# Editing a minibinder against a Bacteroides stercoris HTH protein

Our target is the HTH domain-containing protein from Bacteroides stercoris.

Here is the target sequence, which may be one domain of the protein: MADDEASTSKKIIMIINQDNNVPIERITNLLNINRRAVAKHMKRLQENGIICRVGGRAIGHWEIVKK

And here is the minibinder we start from: PSEAEEKAIEKEADPIFDKRYEAAEKEIKEAVARAAQQQGQQQQQQQEINTIIINNKLADAAFPIYDQTIAEVRAERARR

The two are predicted to dock like this:
């Protein structure tokens, strides 16, 4: 189980910063959390405007939004 | 809605989310494989491109699967 919600979200941001097309499965392995938890945190990050998807419909990637 | 209730919802949602995610993954991989065969490209880089496409489509699918799964578990628990 991850330490807390904010810590997990910060770790995901760091992972995306290193690989802006990181698959969900790699995040589950790196953080030892399940797919549902990864989806929750990434969805929150996108809804809060911290990350966004950039690129074409078939080939996109995550960008970290500086605010 | 308490933090304990939210954790219970997530715990019940975990296996449902996994089954739905795996079904979407299979469907997406099959659709990508079919499209690649129709284009007739045989370059080694095609596997990397297909993987990127699959991951993007999975990211697009994961969020509505999360929303629907959580909402269904929450509604079911409210009827108990």
């Amino acid at each position: 189980m991850a330490d807390d919600e904010a810590s997990t979200s910060k770790k995901i941001i760091m992972i995306i910063n290193q690989d802006n097309n990181v698959p969900i499965e790699r995040i589950t392995n790196l953080l030892n959390i399940n797919r549902r938890a990864v989806a929750k945190h990434m969805k929150r990050l996108q809804e809060n405007g911290i990350i966004c998807r950039v690129g074409g419909r078939a080939i996109g990637h995550w960008e970290i939004v500086k605010k | 809605p308490s933090e304990a209730e939210e954790k219970a919802i997530e715990k019940e949602a975990d296996p449902i989310f996994d089954k739905r995610y795996e079904a979407a993954e299979k469907e997406i991989k099959e659709a990508v494989a079919r499209a690649a065969q129709q284009q007739g490209q045989q370059q080694q880089q095609q596997q990397e491109i297909n993987t990127i496409i699959i991951n993007n489509k999975l990211a697009d699918a994961a969020f509505p699967i999360y929303d629907q799964t959580i909402a269904e578990v929450r509604a079911e628990r409210a009827r108990r």

Every structure and binding outcome we discuss is a computed prediction, with nothing measured at the bench.

## Y66M

We begin with Y66M, in the binder's second helix, and the predicted call is reduced binding. In the parent, meaning our best design so far, the tyrosine lies against the target's R36 and K40. With methionine, the binder cannot be placed reliably, so perhaps this interface depends on the broad ring. We keep the parent.

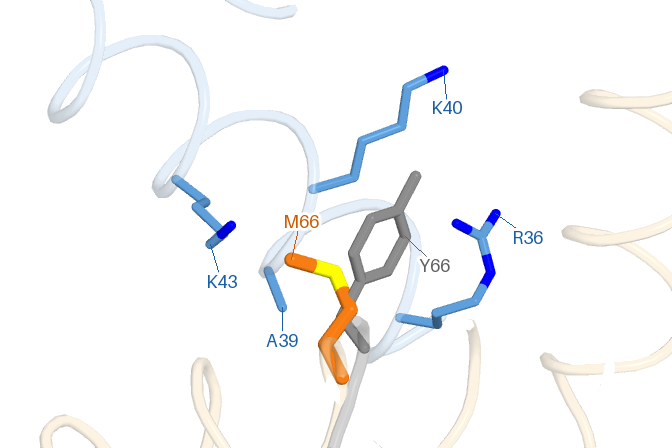
Here is Y66M, with the old side chain in gray, the new one in orange, and target residues R36, A39, K40 and K43 in blue. Dashes in these pictures mark polar contacts in a single prediction; some don't hold up in repeat predictions, and the text doesn't count them.

## D18E and Y66D

The mutant with D18E and Y66D is predicted to engage the target far less strongly than the parent does. D18, in the binder's first helix, normally forms a salt bridge with target R35, while Y66 covers target R36 and K40. Aspartate offers those residues a complementary charge but little surface. That may be the cost, though the mutant's placement is uncertain and we cannot separate the edits.

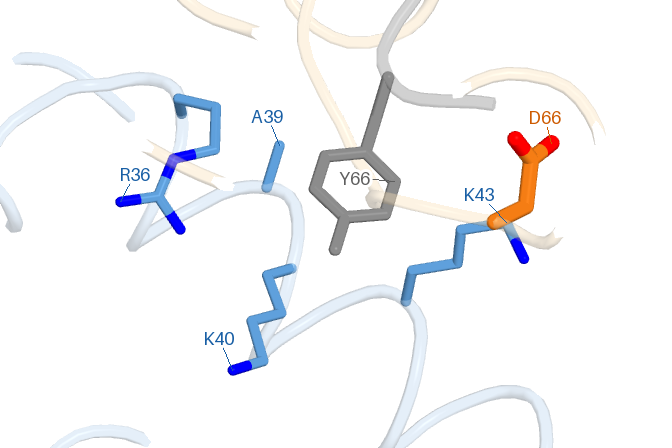
Y66D is laid onto the parent's pose, beside target R36, A39, K40 and K43.

## D14N and F17I

With D14N and F17I, both in the first helix, the predicted grip loosens sharply. The parent's D14 hydrogen-bonds to target N34 and pairs with target R36, and its F17 rests against target R35, R36 and A39. We remove a charge and a ring together, and no dependable binding arrangement emerges. Either loss could be responsible.

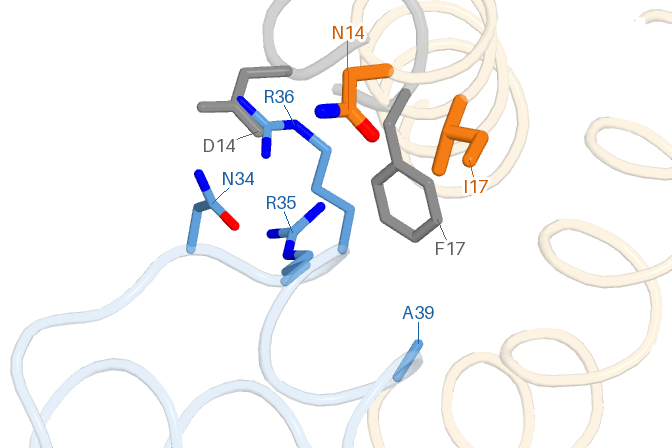
F17I and D14N appear with target N34, R35, R36 and A39.

## E22W and Y66W

Now we look at E22W with Y66W, and the prediction is greatly reduced binding. The first-helix edit removes a salt bridge to target R35, and the other enlarges the ring beside target R36 and K40. Lost charge or awkward bulk could explain this, but we have no trustworthy new contacts to check.

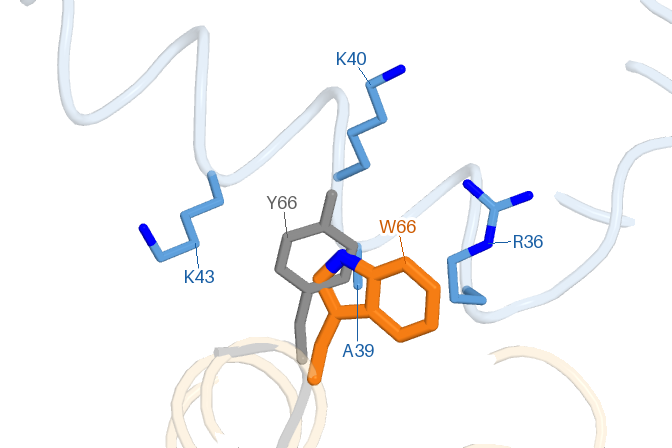
Y66W is overlaid on the parent's pose, near target R36, A39, K40 and K43.

## A59W and Y66M

The mutant with A59W and Y66M is predicted to engage the target more strongly than the parent. A59, in the binder's second helix, only grazes target I24, R53 and W62. Tryptophan reaches across target P23, I24, I27, M42 and W62, and hydrogen-bonds to the backbone of target V22. The new methionine lies along target A39, K40 and K43. Elsewhere, binder Y21 meets target I24 and binder N55 gains hydrogen bonding to target N21, while binder F63 loses touch with target Q46.

Remember that Y66M alone does worse, so the gain points to A59W. It appears to fill a largely nonpolar patch that alanine leaves uncovered. We carry both edits forward.

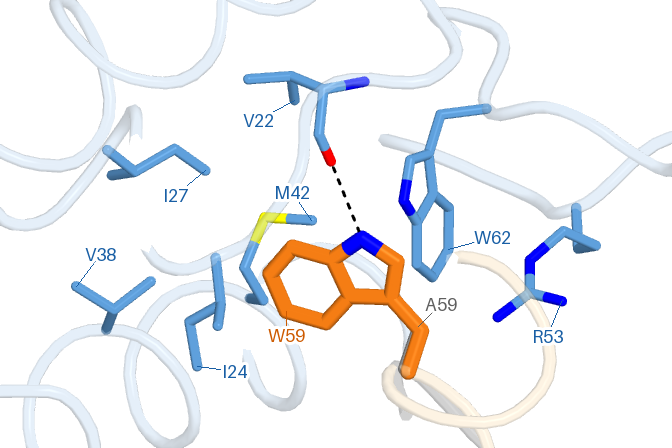
A59W is shown among target V22, I24, I27, V38, M42, R53 and W62.

## D18E

With D18E alone, the predicted grip stays about the same. The longer side chain keeps the salt bridge to target R35 and adds some packing against it, while binder N55 loses its hydrogen bonding to target N21. Either acid seems to suit this arginine. The parent stays as it is.

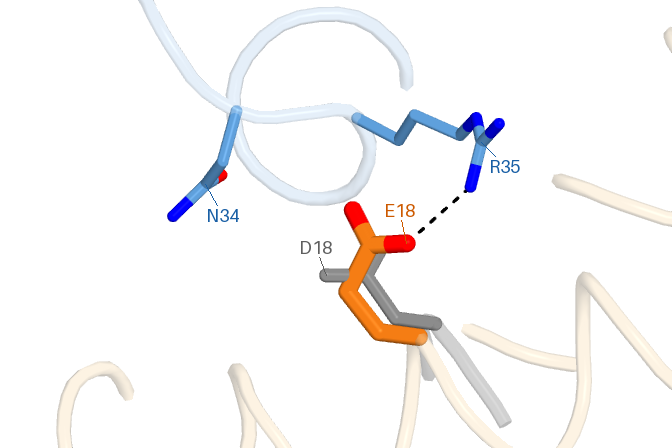
D18E sits beside target N34 and R35.

## A62K and F63S

Next come A62K and F63S, in the second helix, and the predicted call is much weaker binding. The parent's A62 just brushes target A39, but its F63 nestles among target A39, M42, K43 and W62. The mutant has no convincing placement. Serine gives up the ring and lysine adds positive charge near a basic surface, and either could plausibly hurt.

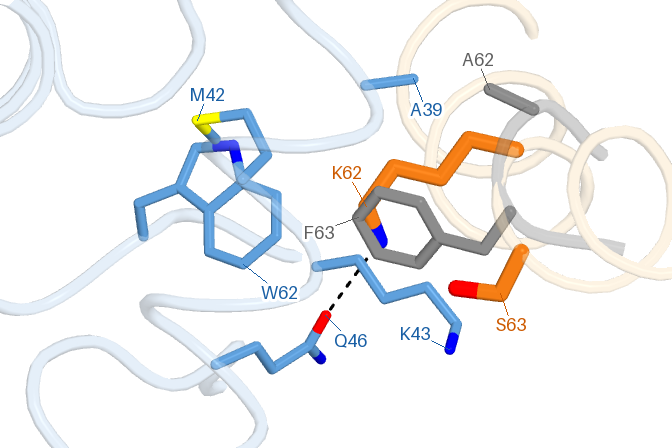
F63S and A62K are drawn with target A39, M42, K43, Q46 and W62.

## Y21L and W59L

The mutant carrying Y21L and W59L is expected to engage far less strongly than the parent. We replace the tyrosine that touches target I24 and R35, along with the tryptophan spanning the nonpolar patch, and the binding arrangement becomes uncertain. Leucine is smaller, and its side chain cannot hydrogen-bond to target V22. Hydrophobic character alone may be insufficient, though we cannot divide the loss between the edits.

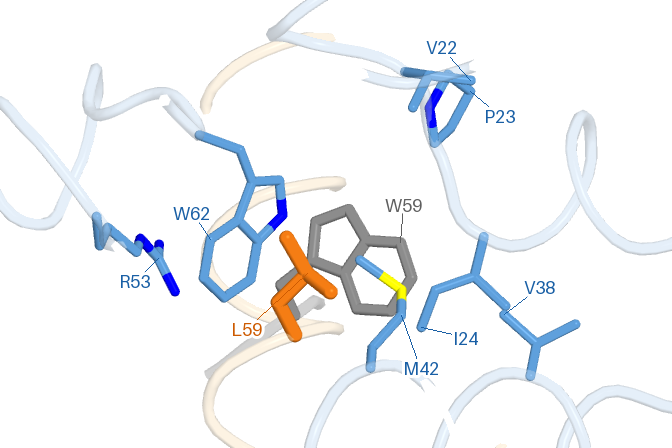
W59L appears with target V22, P23, I24, V38, M42, R53 and W62.

## D60E and M66I

With D60E and M66I, both in the second helix, the modelled grip loosens. Binder position 60 trades its salt bridge with target R53 for packing against target R57. Isoleucine keeps methionine's contact with target A39 and K40 but touches R36 in place of K43. Binder I52 also slips off target I59, and binder F63 off target A39. The cost could come from either edit or from both.

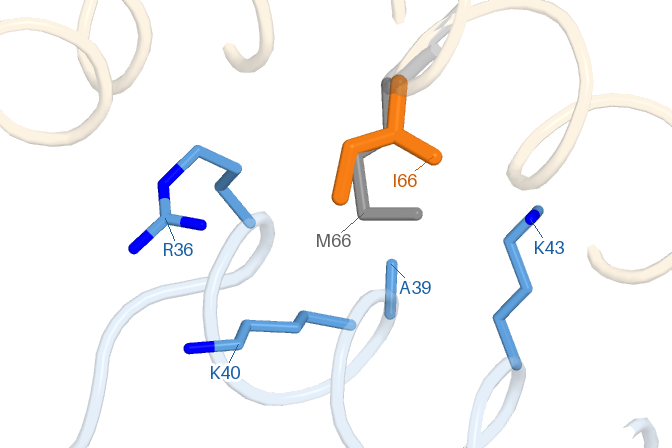
M66I is shown beside target R36, A39, K40 and K43.

## F63I

Let's take F63I by itself: the prediction is reduced binding. Where phenylalanine reaches target A39, M42, K43 and W62, isoleucine holds on to K43 alone. Binder D60 picks up contact with target R57, but that apparently does not make up for the ring's reach.

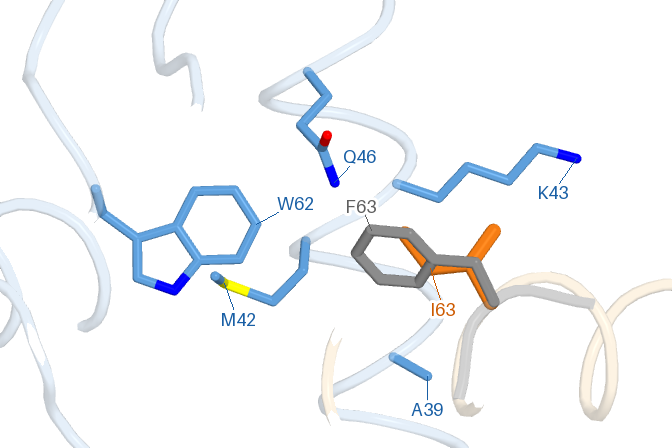
Here we see F63I with target A39, M42, K43, Q46 and W62.

## F63V

The F63V mutant is predicted to engage less strongly than the parent. Valine also retains only target K43, although binder M66 gains contact with target R36. A short, branched side chain seems unable to stretch to the target's M42 and W62.

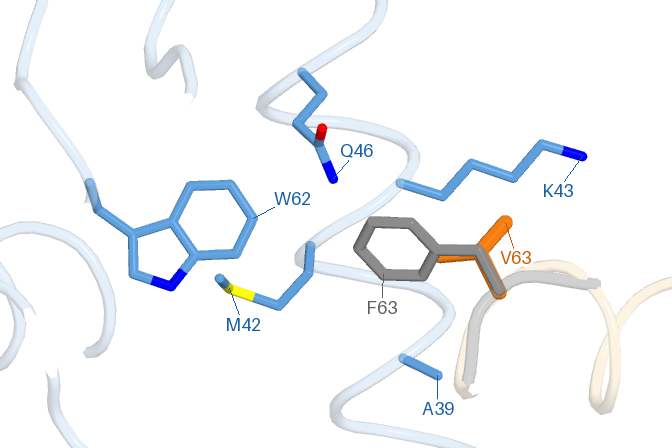
F63V is drawn with target A39, M42, K43, Q46 and W62.

## F63A

With F63A, the computed grip loosens greatly. Alanine keeps no lasting contact with the target, even at K43. The drop is larger than with isoleucine or valine, which suggests that their remaining nonpolar surface is worth something.

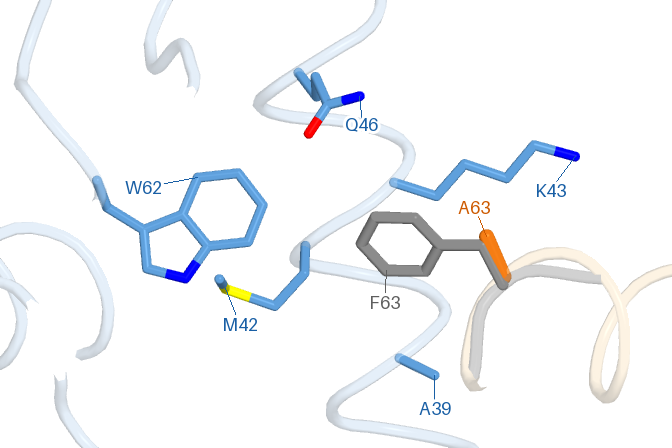
F63A appears alongside target A39, M42, K43, Q46 and W62.

## N55Q and D60E

We turn to N55Q with D60E, in the second helix, and predicted binding is essentially unchanged. Glutamine stays against target P23 but drops asparagine's hydrogen bonding to target N21. Glutamate again exchanges the bridge to target R53 for contact with R57, and binder N56 loses its hydrogen bonds to the backbone of target A58 and G60. The contacts do not explain why this costs so little. The result does cast suspicion on M66I in the earlier pair, without isolating it. We keep the parent.

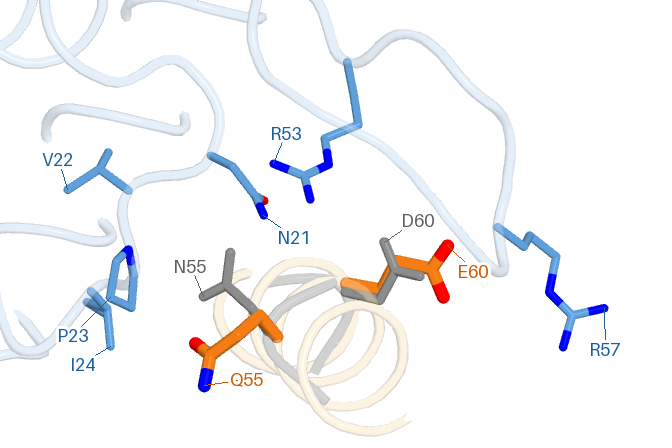
N55Q and D60E are shown with target N21, V22, P23, I24, R53 and R57.

## F63N

The F63N mutant is predicted to engage far less strongly than the parent. Of the ring's partners, asparagine keeps only target K43, just as isoleucine and valine do, yet it fares worse. We can infer that polarity matters as well as reach, since an amide is a poor match for the target's M42 and W62.

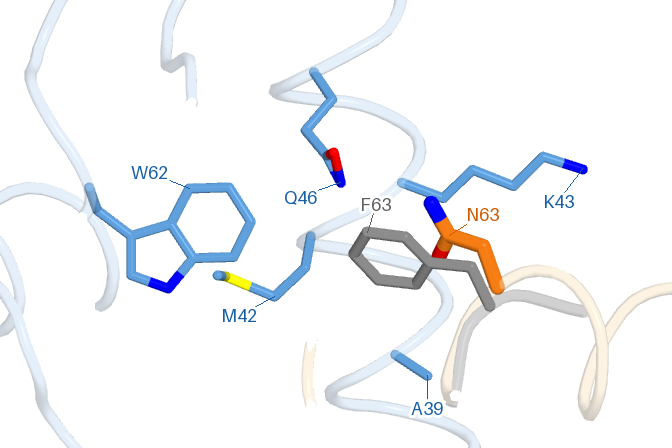
F63N is seen with target A39, M42, K43, Q46 and W62.

## I52L

With I52L, in the second helix, the predicted grip loosens. Both side chains touch target I59, so the visible changes lie elsewhere. Binder N56 gains contact with that isoleucine but loses its hydrogen bond to the backbone of target G60, and binder D60 loses its bridge to target R53. The altered branching may shift the helix, but similar losses are tolerated with N55Q and D60E, so the explanation is incomplete.

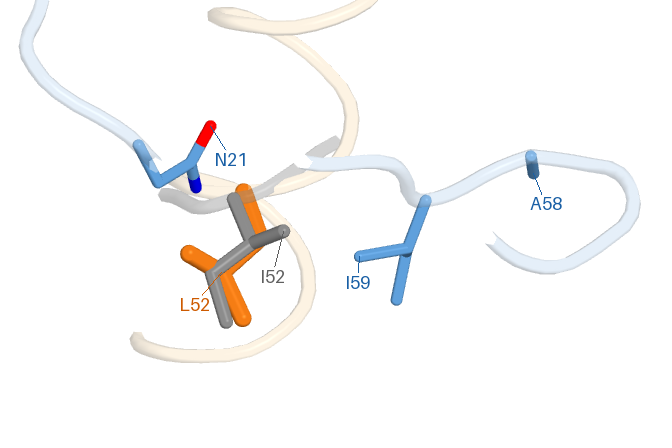
I52L is drawn near target N21, A58 and I59.

## P64E

Now consider P64E, where the predicted call is enhanced binding. Neither proline nor glutamate makes persistent contact with the target here, so contacts cannot account for it. Proline lacks the backbone hydrogen that a helix uses for bonding, and replacing it may steady the second helix right beside binder F63. Negative charge may also suit this basic target surface. We carry P64E forward.

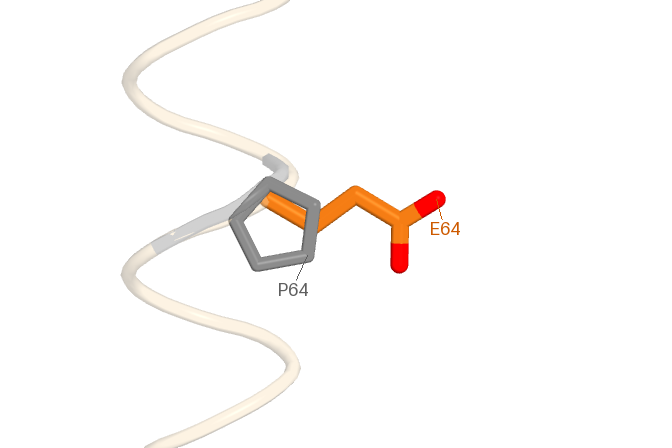
P64E is shown with no target residue close enough to draw.

## D18E and Q43G

The mutant with D18E and Q43G is predicted to engage more strongly than the parent. Binder position 18 keeps its salt bridge to target R35, and position 43, in a binder loop, has no sustained target contact before or after. In the second helix, F63 gains target Q46 and M66 gains target R36. In the first, F17 loses target A39, Y21 loses target I24, and E22 loses its bridge to target R35.

Glycine might let the loop settle the helices differently. D18E alone changes little in an earlier parent, but we never see Q43G alone, so the credit stays with the pair. Both edits are kept.

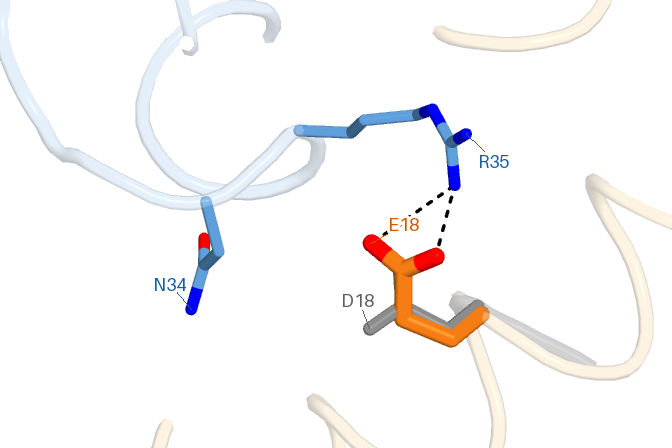
D18E is shown with target N34 and R35.

## D18E, Q43G, A59W, P64E and Y66M together

That mutant is our best design overall. It is predicted to bind far better than the starting design, and its interface is modelled with confidence.

Here is its sequence: PSEAEEKAIEKEADPIFEKRYEAAEKEIKEAVARAAQQQGQQGQQQQEINTIIINNKLWDAAFEIMDQTIAEVRAERARR

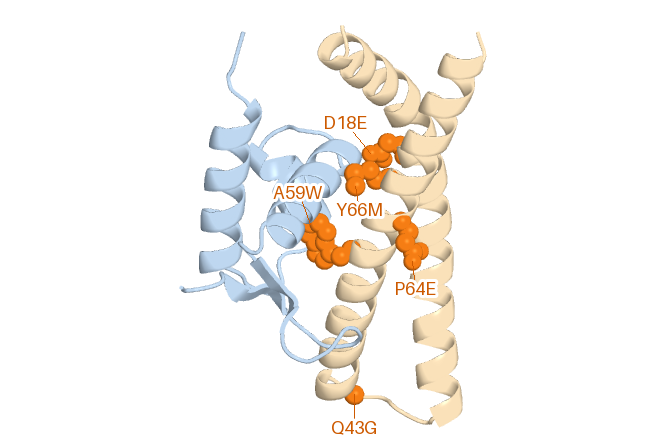
The whole final complex shows the target in pale blue and the binder in pale orange, with side chains that differ from the start as orange spheres.

So what does this target want from a binder? The predictions favor large aromatic side chains at binder positions 59 and 63. Tryptophan at 59 covers the target's nonpolar patch around I24, I27, V38, M42 and W62 while hydrogen-bonding to the V22 backbone. Phenylalanine at 63 extends that cover toward target A39, K43 and Q46, and outperforms every replacement tried. Methionine at binder position 66 works alongside the tryptophan, though we have no evidence that it beats tyrosine there.

Around that core, the favored design sets acids against the target's basic residues. Binder E10 and D14 pair with target R36, either acid at 18 with target R35, binder D60 with target R53 and R57, and binder D67 with target K43. It also retains the binder's F17 and Y21 rings and the hydrogen-bonding amides of N55 and N56, although most of these surrounding positions are never tested singly. The predictions prefer isoleucine to leucine at 52 and glutamate to proline at 64, and they favor loop glycine at 43 together with glutamate at 18.

Above all, the predictions argue against a small or polar residue at binder position 63. They also disfavor swapping the rings at 21 and 59 together for leucine, or giving up the charge at 14 along with the ring at 17.